Biochemist: The target is a DNA-binding HxlR family transcriptional regulator from Promicromonospora.

Its sequence is: MTPISREARLESLTAKMPGGPDSPCDSETHELTRDLMGQVADRWTLLVVASLSDGPQRFSTIQAVVAGVSHRMLSKTLRGLVRDGMVTRTAYAEVPPRVEYELTPLGWKLMDLAHGFVDWAQDHGQQLRDSREQFDRGSAAG

The starting binder is: EREELEYRLRRVTKEKKSVKKSYDKILANYNEVEEMIEKAKKKGGDEISKRALRTLRRVRRIYAGMLAVMENTLKALEKQIKEIKEELAQ

The two are predicted to dock like this:
Amino acid sequence: MTPISREARLESLTAKMPGGPDSPCDSETHELTRDLMGQVADRWTLLVVASLSDGPQRFSTIQAVVAGVSHRMLSKTLRGLVRDGMVTRTAYAEVPPRVEYELTPLGWKLMDLAHGFVDWAQDHGQQLRDSREQFDRGSAAG
Amino acid sequence: EREELEYRLRRVTKEKKSVKKSYDKILANYNEVEEMIEKAKKKGGDEISKRALRTLRRVRRIYAGMLAVMENTLKALEKQIKEIKEELAQ
């Protein structure tokens, strides 16, 4: 599968955002989009996914890297990520047994999407400030 | 045409409330990550501590990007609401 360029990924996402030219109208697509945004917005989910950007990790390593996460919260977060297909859990038959968590291709696409917000803000930050200033001056003058 | 404008106003107002709710949640999470970064800076420089700080900063940047996009969306929705209300007032 050929990787989609960063620009194409961002353009597709932006077009479907509220107020975008291809904003979905049906309620089912709206709810799915909102659920995905809620997952990305969740602090523990995003921190765990981000920690796995360094490759496969054991539970204890993830817990050490994700400062402040409890064992219970990390277990819940990982179960949800595995259920949603963002993370795969692999148990290696070793002595002692070794379990690792790793981003799936879908999980990597989620990280690419999250980084798209950063890239957009960095690329267009000055444009946004300039546009706002021009609008504010025009509104005040008018 | 007045009925269409009132329908659009209701729809856009509801959308703005939804985006604002998401914005406030992400802002709260951003602020918590900021606090976690400040605490992590004080722990020192072993590899786990360095990875933790890098992960937190990565997430802070992502939240900052999301907030910027949502701020732009909220401004666009506010503009639409203002324009519809001005047309209804005529």

Every structure and outcome here comes from a prediction model, and none has been measured.

What happens when the binder takes S18E in its first helix and R54H in its second?

Structural biologist: Predicted binding is essentially unchanged, so the starting design stays as the incumbent, our best so far. S18 only grazes target R34, and E18 has no stable partner. H54 gives up the salt bridge from binder R54 to target D54, which suggests that this bridge is dispensable.

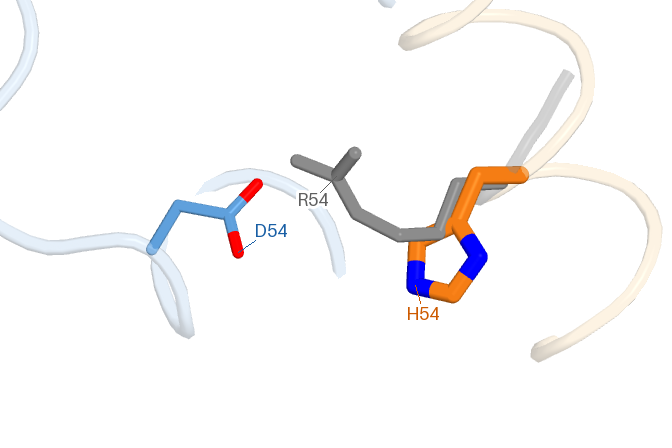
R54H beside target D54, with the old side chain in gray, the new one in orange and target residues in blue. Dashes in these pictures mark polar contacts in a single prediction; some don't hold up in repeat predictions, and the text doesn't count them.

Biochemist: What about R58E and V69M, both in the second helix?

Structural biologist: They are predicted to boost binding, and this mutant becomes the incumbent. Position 58 trades a hydrogen bond to the backbone of target A50 for one to target H115. M69 lies against target F117 and W120, as the valine does, and its longer, flexible chain may fit those rings better. Either mutation could be responsible.

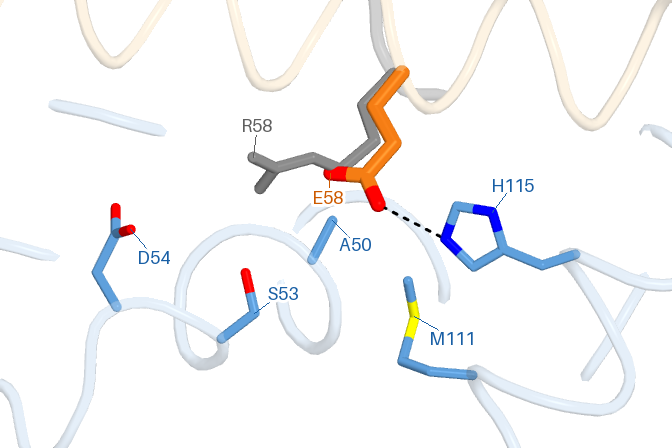
R58E among target A50, S53, D54, M111 and H115.

Biochemist: And E32A with A52L?

Structural biologist: A large predicted loss. In the incumbent, E32 on the first helix forms a salt bridge with target R43, and A52 sits against target V65. The mutant cannot be placed reliably, so I can only infer that removing the charge, crowding the alanine's spot, or both, does the damage.

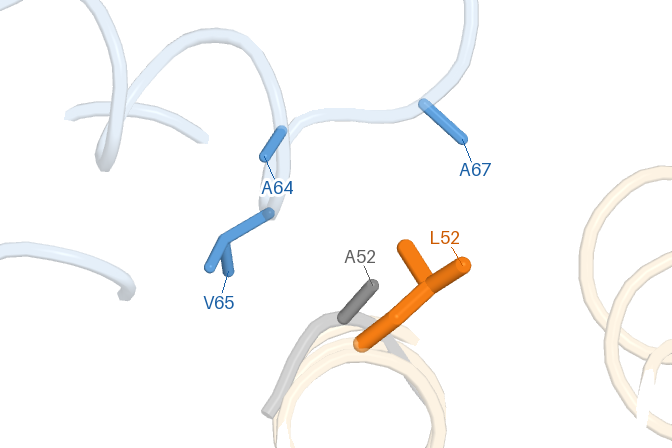
A52L near target A64, V65 and A67.

Biochemist: How does the combination of L56Y, V59E and G65D fare?

Structural biologist: It is far less likely to bind, by the model, and finds no dependable position. Binder V59 normally nestles against target L46 and L47, where a charge would probably be costly to bury. But L56 brushes target L47 and A67, and G65 skims target F117, V118 and A121, so enlarging either could also hurt.

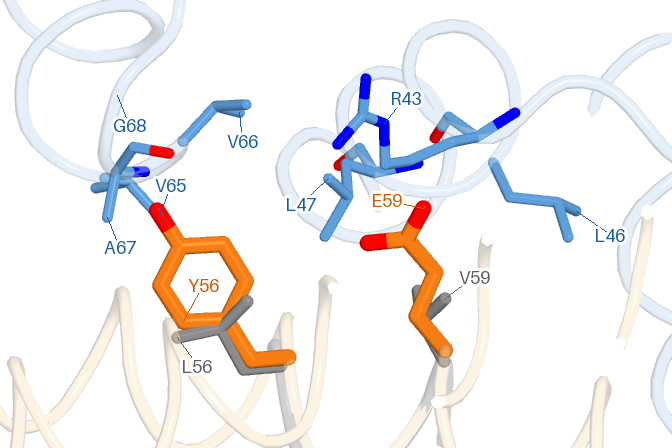
V59E and L56Y laid onto the incumbent's pose, near target R43, L46, L47, V65 and A67.

Biochemist: What do E58R and V59L do?

Structural biologist: They are expected to reduce affinity sharply, leaving no trustworthy arrangement. E58R removes the glutamate that bonds to target H115, but it merely restores the starting residue. That makes me suspect leucine fits poorly against target L46 and L47, even though it is hydrophobic like valine.

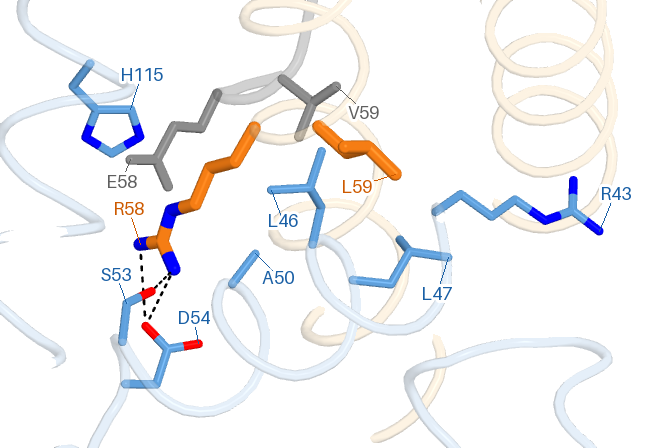
E58R and V59L with target L46, L47, A50, D54 and H115.

Biochemist: Suppose we pair A52L with I62L?

Structural biologist: That is predicted to diminish binding greatly, and the placement becomes uncertain. The incumbent's I62 rests on target A114, H115 and V118, where leucine's different branching may not suit. A52L now appears in two heavy losses, hinting at little room beside target V65, though neither isolates it.

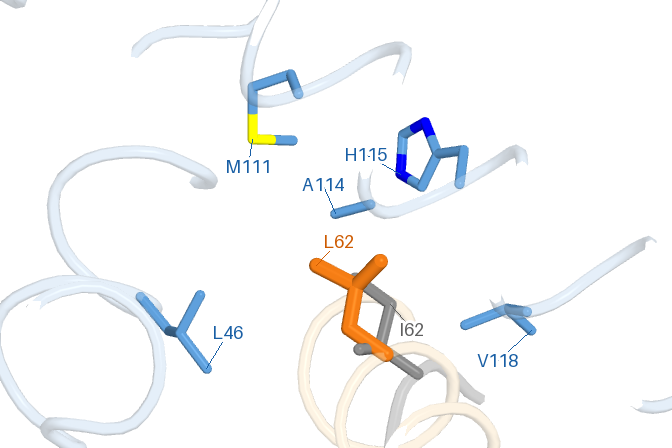
I62L among target L46, M111, A114, H115 and V118.

Biochemist: And R51T together with V59Y?

Structural biologist: Another large predicted loss, with no convincing way to dock. Binder R51 makes a salt bridge to target D54, a hydrogen bond to target Q57 and a contact with target V65; threonine lacks its reach and charge. Tyrosine, meanwhile, is probably too bulky for the valine's place on target L46 and L47.

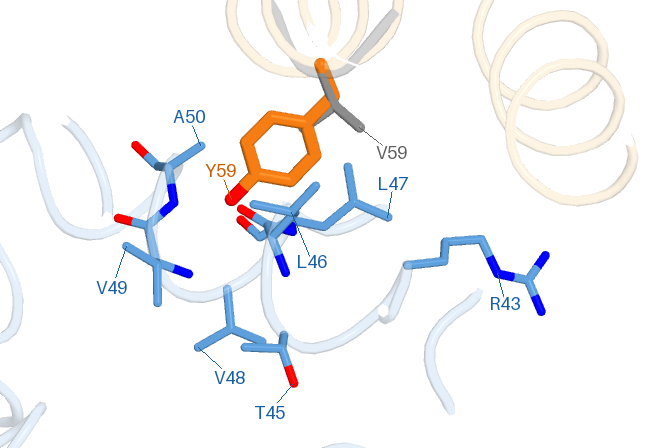
V59Y laid onto the incumbent's pose, near target R43, L46, L47 and A50.

Biochemist: What comes of T55Y and M70F in the second helix?

Structural biologist: This mutant is more likely to bind, by the model, and takes over as incumbent. Y55 keeps the threonine's contacts with target A50 and S51, reaches target V65, and both touches and hydrogen-bonds to target D54. F70 just grazes target M17, whereas M70 has no steady partner. Elsewhere, binder E58 gains target M111 and binder M69 gains target M17, while R51 loses its bond to target Q57. The tyrosine looks like the larger contributor, but that is an inference.

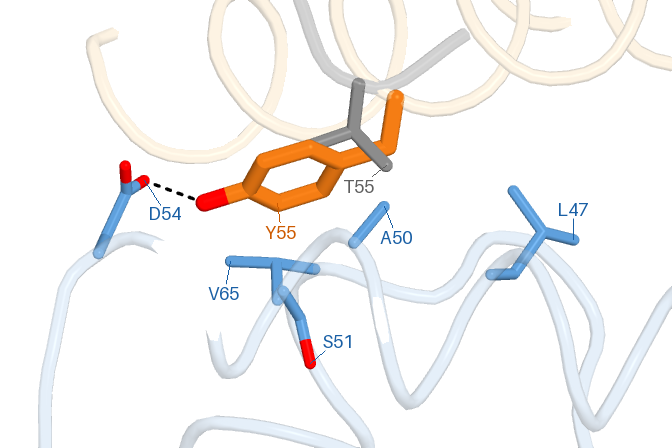
T55Y with target L47, A50, S51, D54 and V65.

Biochemist: How about E32N with K75Y?

Structural biologist: Expected affinity holds about level, so the incumbent stays. N32 loses the salt bridge to target R43, while Y75 removes a positive charge lying near target R132, and those effects may cancel. The binder also shifts, and its Y63 loses hold of target A41.

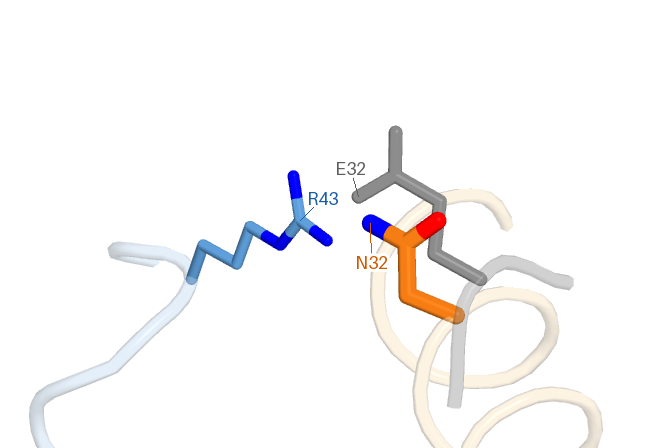
E32N beside target R43.

Biochemist: And E32Q with I62Y?

Structural biologist: A predicted loss. Q32 still touches target R43, with a hydrogen bond replacing the salt bridge. Y62 keeps target A114 and V118 but swaps H115 for L46. Binder E58 loses target M111 and H115, and binder M66 loses target V40, so the large ring may be unsettling its neighbours.

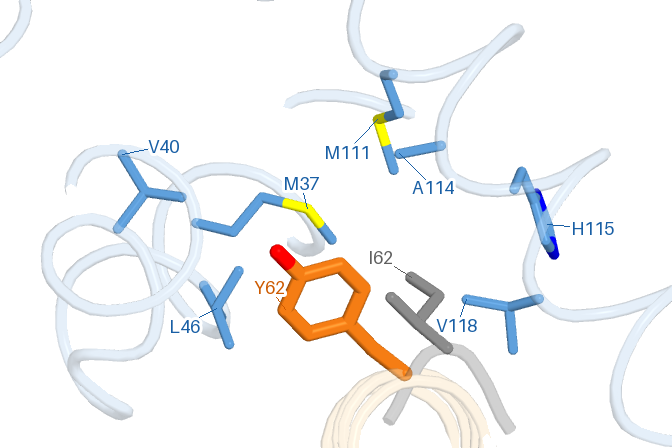
I62Y among target V40, L46, M111, A114, H115 and V118.

Biochemist: What is the effect of I26L and R51L?

Structural biologist: They are predicted to diminish binding. I26, in the first helix, sits against target A41, which L26 hardly reaches. L51 still meets target V65 but offers no positive charge near target D54. The binder shifts, and its Y55 no longer leans on D54. Either mutation might cause this.

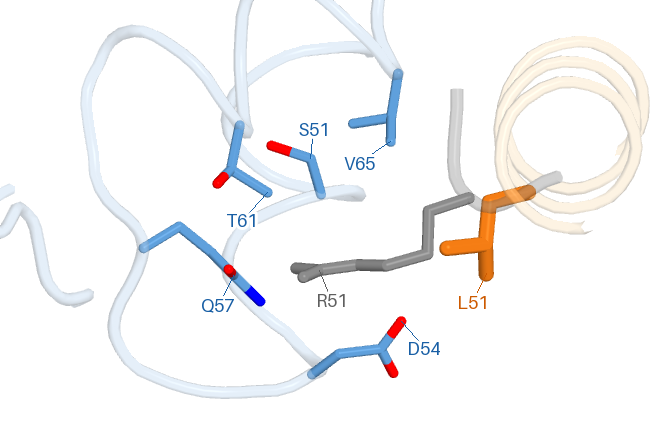
R51L near target S51, D54, Q57, T61 and V65.

Biochemist: What if we combine Y55M and I62V?

Structural biologist: That is expected to reduce affinity greatly. M55 still lies along target A50, S51 and V65, but lacks the hydrogen bond to target D54. The smaller V62 exchanges target H115 for L46. Other contacts rearrange, with binder M36 leaving target W44, for example, yet they do not clearly explain so large a drop.

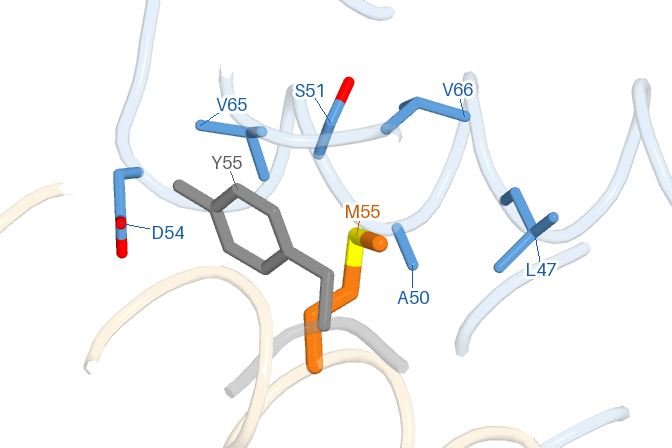
Y55M with target L47, A50, S51, D54, V65 and V66.

Biochemist: How do N29S, E71S and E87F fare?

Structural biologist: They are expected to enhance affinity, and all three pass into the new incumbent. S29 keeps the asparagine's hydrogen bond to the backbone of target A41, and S71 gives up a salt bridge to target R132. Near the end of the second helix, where E87 has no lasting contact, F87 settles against target R6, R9, L10 and L13, whose leucines and long arginine stems suit a ring. The binder shifts, bringing its L5 onto target L10 and its R8 onto target T14. The broader interface may explain the gain, but no single mutation can claim it.

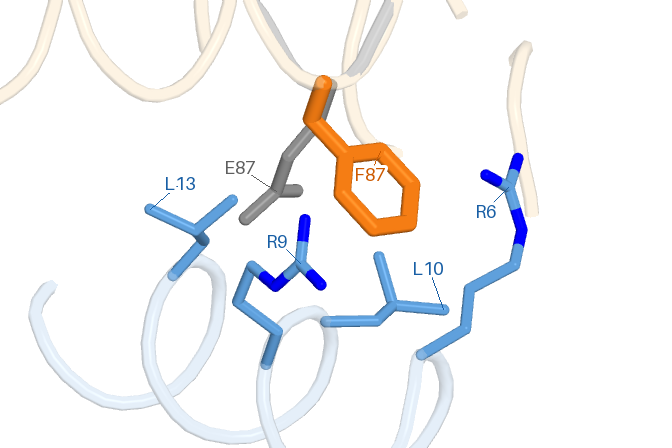
E87F with target R6, R9, L10 and L13, the old binder laid onto the new pose.

Biochemist: What about R8M with M66E?

Structural biologist: This mutant is much less likely to bind, by the model, and has no reliable placement. R8M removes the side chain that bonds to the backbone of target T14. M66E puts a charge where methionine lies among target M37, V40 and F117, an oily patch that should suit glutamate poorly.

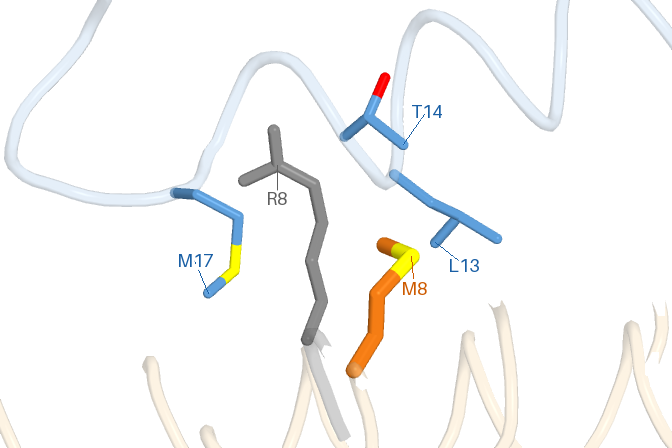
R8M laid onto the incumbent's pose, near target L13, T14 and M17.

Biochemist: And S18F with M66E?

Structural biologist: Again a large predicted loss. F18 makes fuller contact with target R34 than serine does. E66 remains against target V40 and F117 but loses M37, and binder R8 and S29 lose their hydrogen bonds to the target backbone. The shared glutamate is the natural suspect.

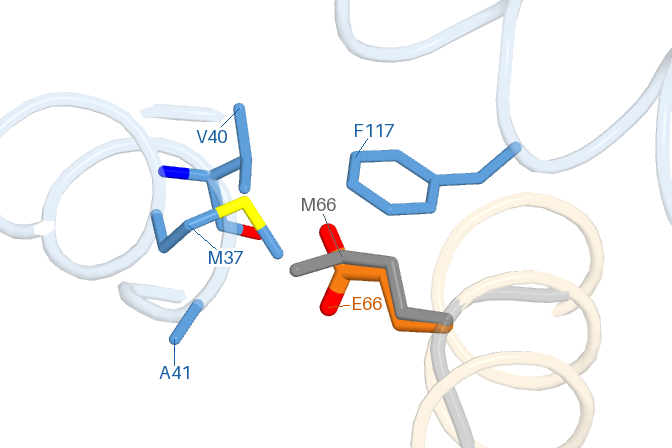
M66E among target M37, V40, A41 and F117.

Biochemist: What happens with R8H, R51E and M66I?

Structural biologist: They are predicted to diminish binding. H8 leaves target T14 for M17. E51 still touches target V65, but turns the incumbent's salt bridge with target D54 into a meeting of negative charges. I66 retains target M37 and F117 while losing V40. Repulsion is a plausible cause, though all three may contribute.

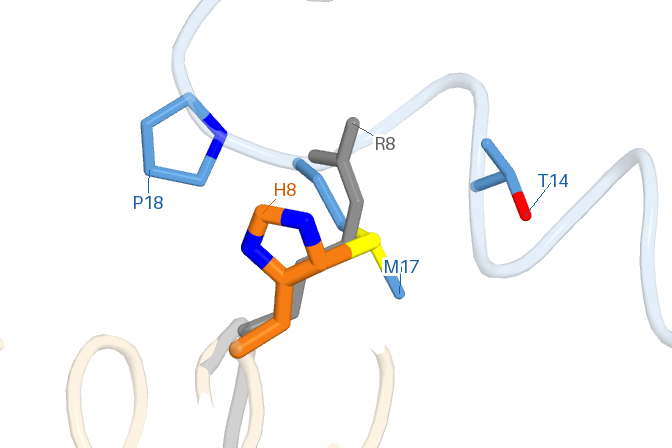
R8H near target T14, M17 and P18.

Biochemist: How does E32D with F87A compare?

Structural biologist: It is about as likely to bind, by the model, and the incumbent stands. D32 preserves the salt bridge to target R43. A87 gives up the ring's contacts with target R6, R9, L10 and L13, and binder R8 loses its bond to target T14. So F87, however well seated it looks, appears unnecessary here.

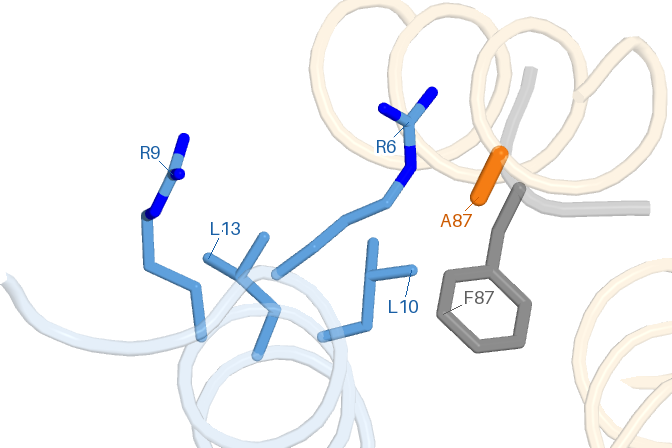
F87A beside target R6, R9, L10 and L13.

Biochemist: And Y55V with M66E?

Structural biologist: That pair is expected to reduce affinity steeply. V55 touches target L47, A50, S51 and V65 but cannot hydrogen-bond to D54. E66 keeps only target F117 from the methionine's hydrophobic patch, which fits the idea that a charge is unwelcome there.

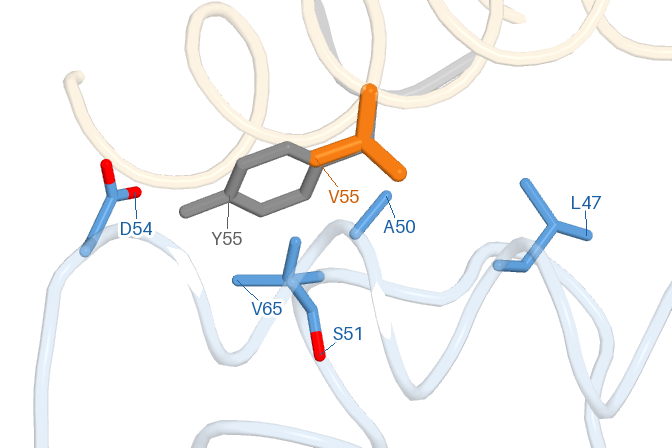
Y55V, from the mutant with M66E, among target L47, A50, S51, D54 and V65.

Biochemist: What do R8M, S18F and Y55V do together?

Structural biologist: There is no real predicted gain or loss, so the incumbent remains. M8 trades target T14 for L13 and M17, F18 rests on target R34, and V55 again keeps its neighbourhood without the bond to target D54. Each of these accompanies M66E in a heavy loss, yet together they are tolerated. That points strongly to M66E, although the new contacts could be masking a cost of Y55V.

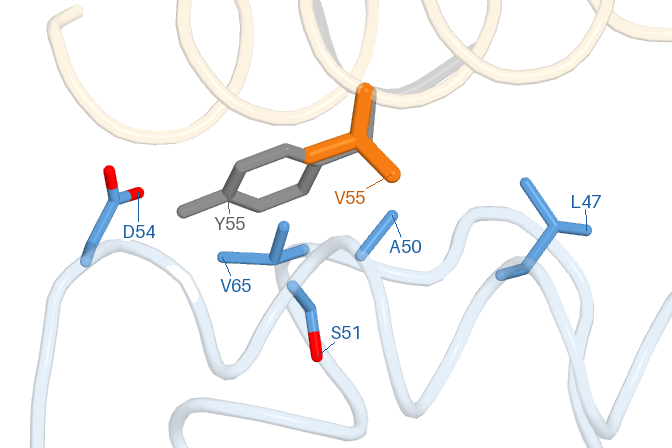
Y55V, from the mutant with R8M and S18F, among target L47, A50, S51, D54 and V65.

Biochemist: Which design comes out best overall?

Structural biologist: The incumbent carrying N29S, T55Y, R58E, V69M, M70F, E71S and E87F. By the model it is far more likely to bind than the start, and its interface is confidently predicted.

Its sequence is: EREELEYRLRRVTKEKKSVKKSYDKILASYNEVEEMIEKAKKKGGDEISKRALRYLREVRRIYAGMLAMFSNTLKALEKQIKEIKEFLAQ

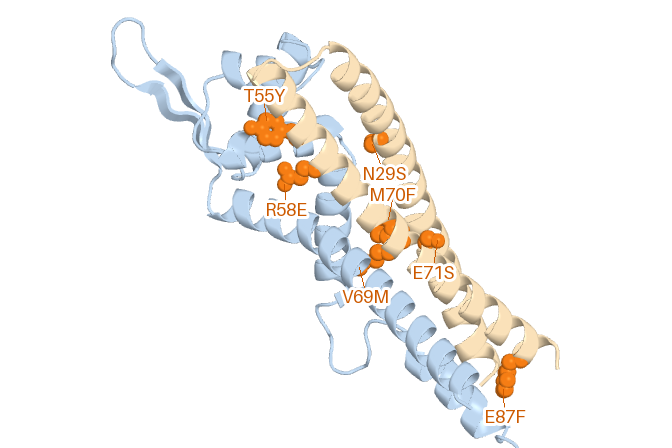
The whole final complex, with the target in pale blue, the binder in pale orange and side chains that differ from the start as orange spheres.

Biochemist: So what does this target want from a binder?

Structural biologist: The predictions favor a closely fitted hydrophobic stripe along the binder's second helix, though mutations come in groups, so each preference is inferred. That means a small A52 against target V65, a compact V59 on target L46 and L47, and I62 against target A114, H115 and V118. Flexible, nonpolar M66 and M69 cover target M37, V40, F117 and W120. Binder Y63, never varied, hydrogen-bonds to the target backbone at V40, A41 and R43.

Around that stripe, they favor polar partners: a positive R51 and the hydroxyl of Y55 for target D54, and E58 for target H115. On the first helix, I26 and a small hydrogen-bonding residue at 29 meet target A41, while either acid at 32 pairs with target R43. Binder positions 8, 18, 54 and 87 look more forgiving, and valine can serve at 55 in some company.

The clearest thing to avoid is a negative charge at 66. Mutants that enlarge 52, replace V59 or I62, or remove the positive charge at 51 also all bring predicted losses. Even swaps to leucine appear among them, so shape seems to matter as well as hydrophobicity.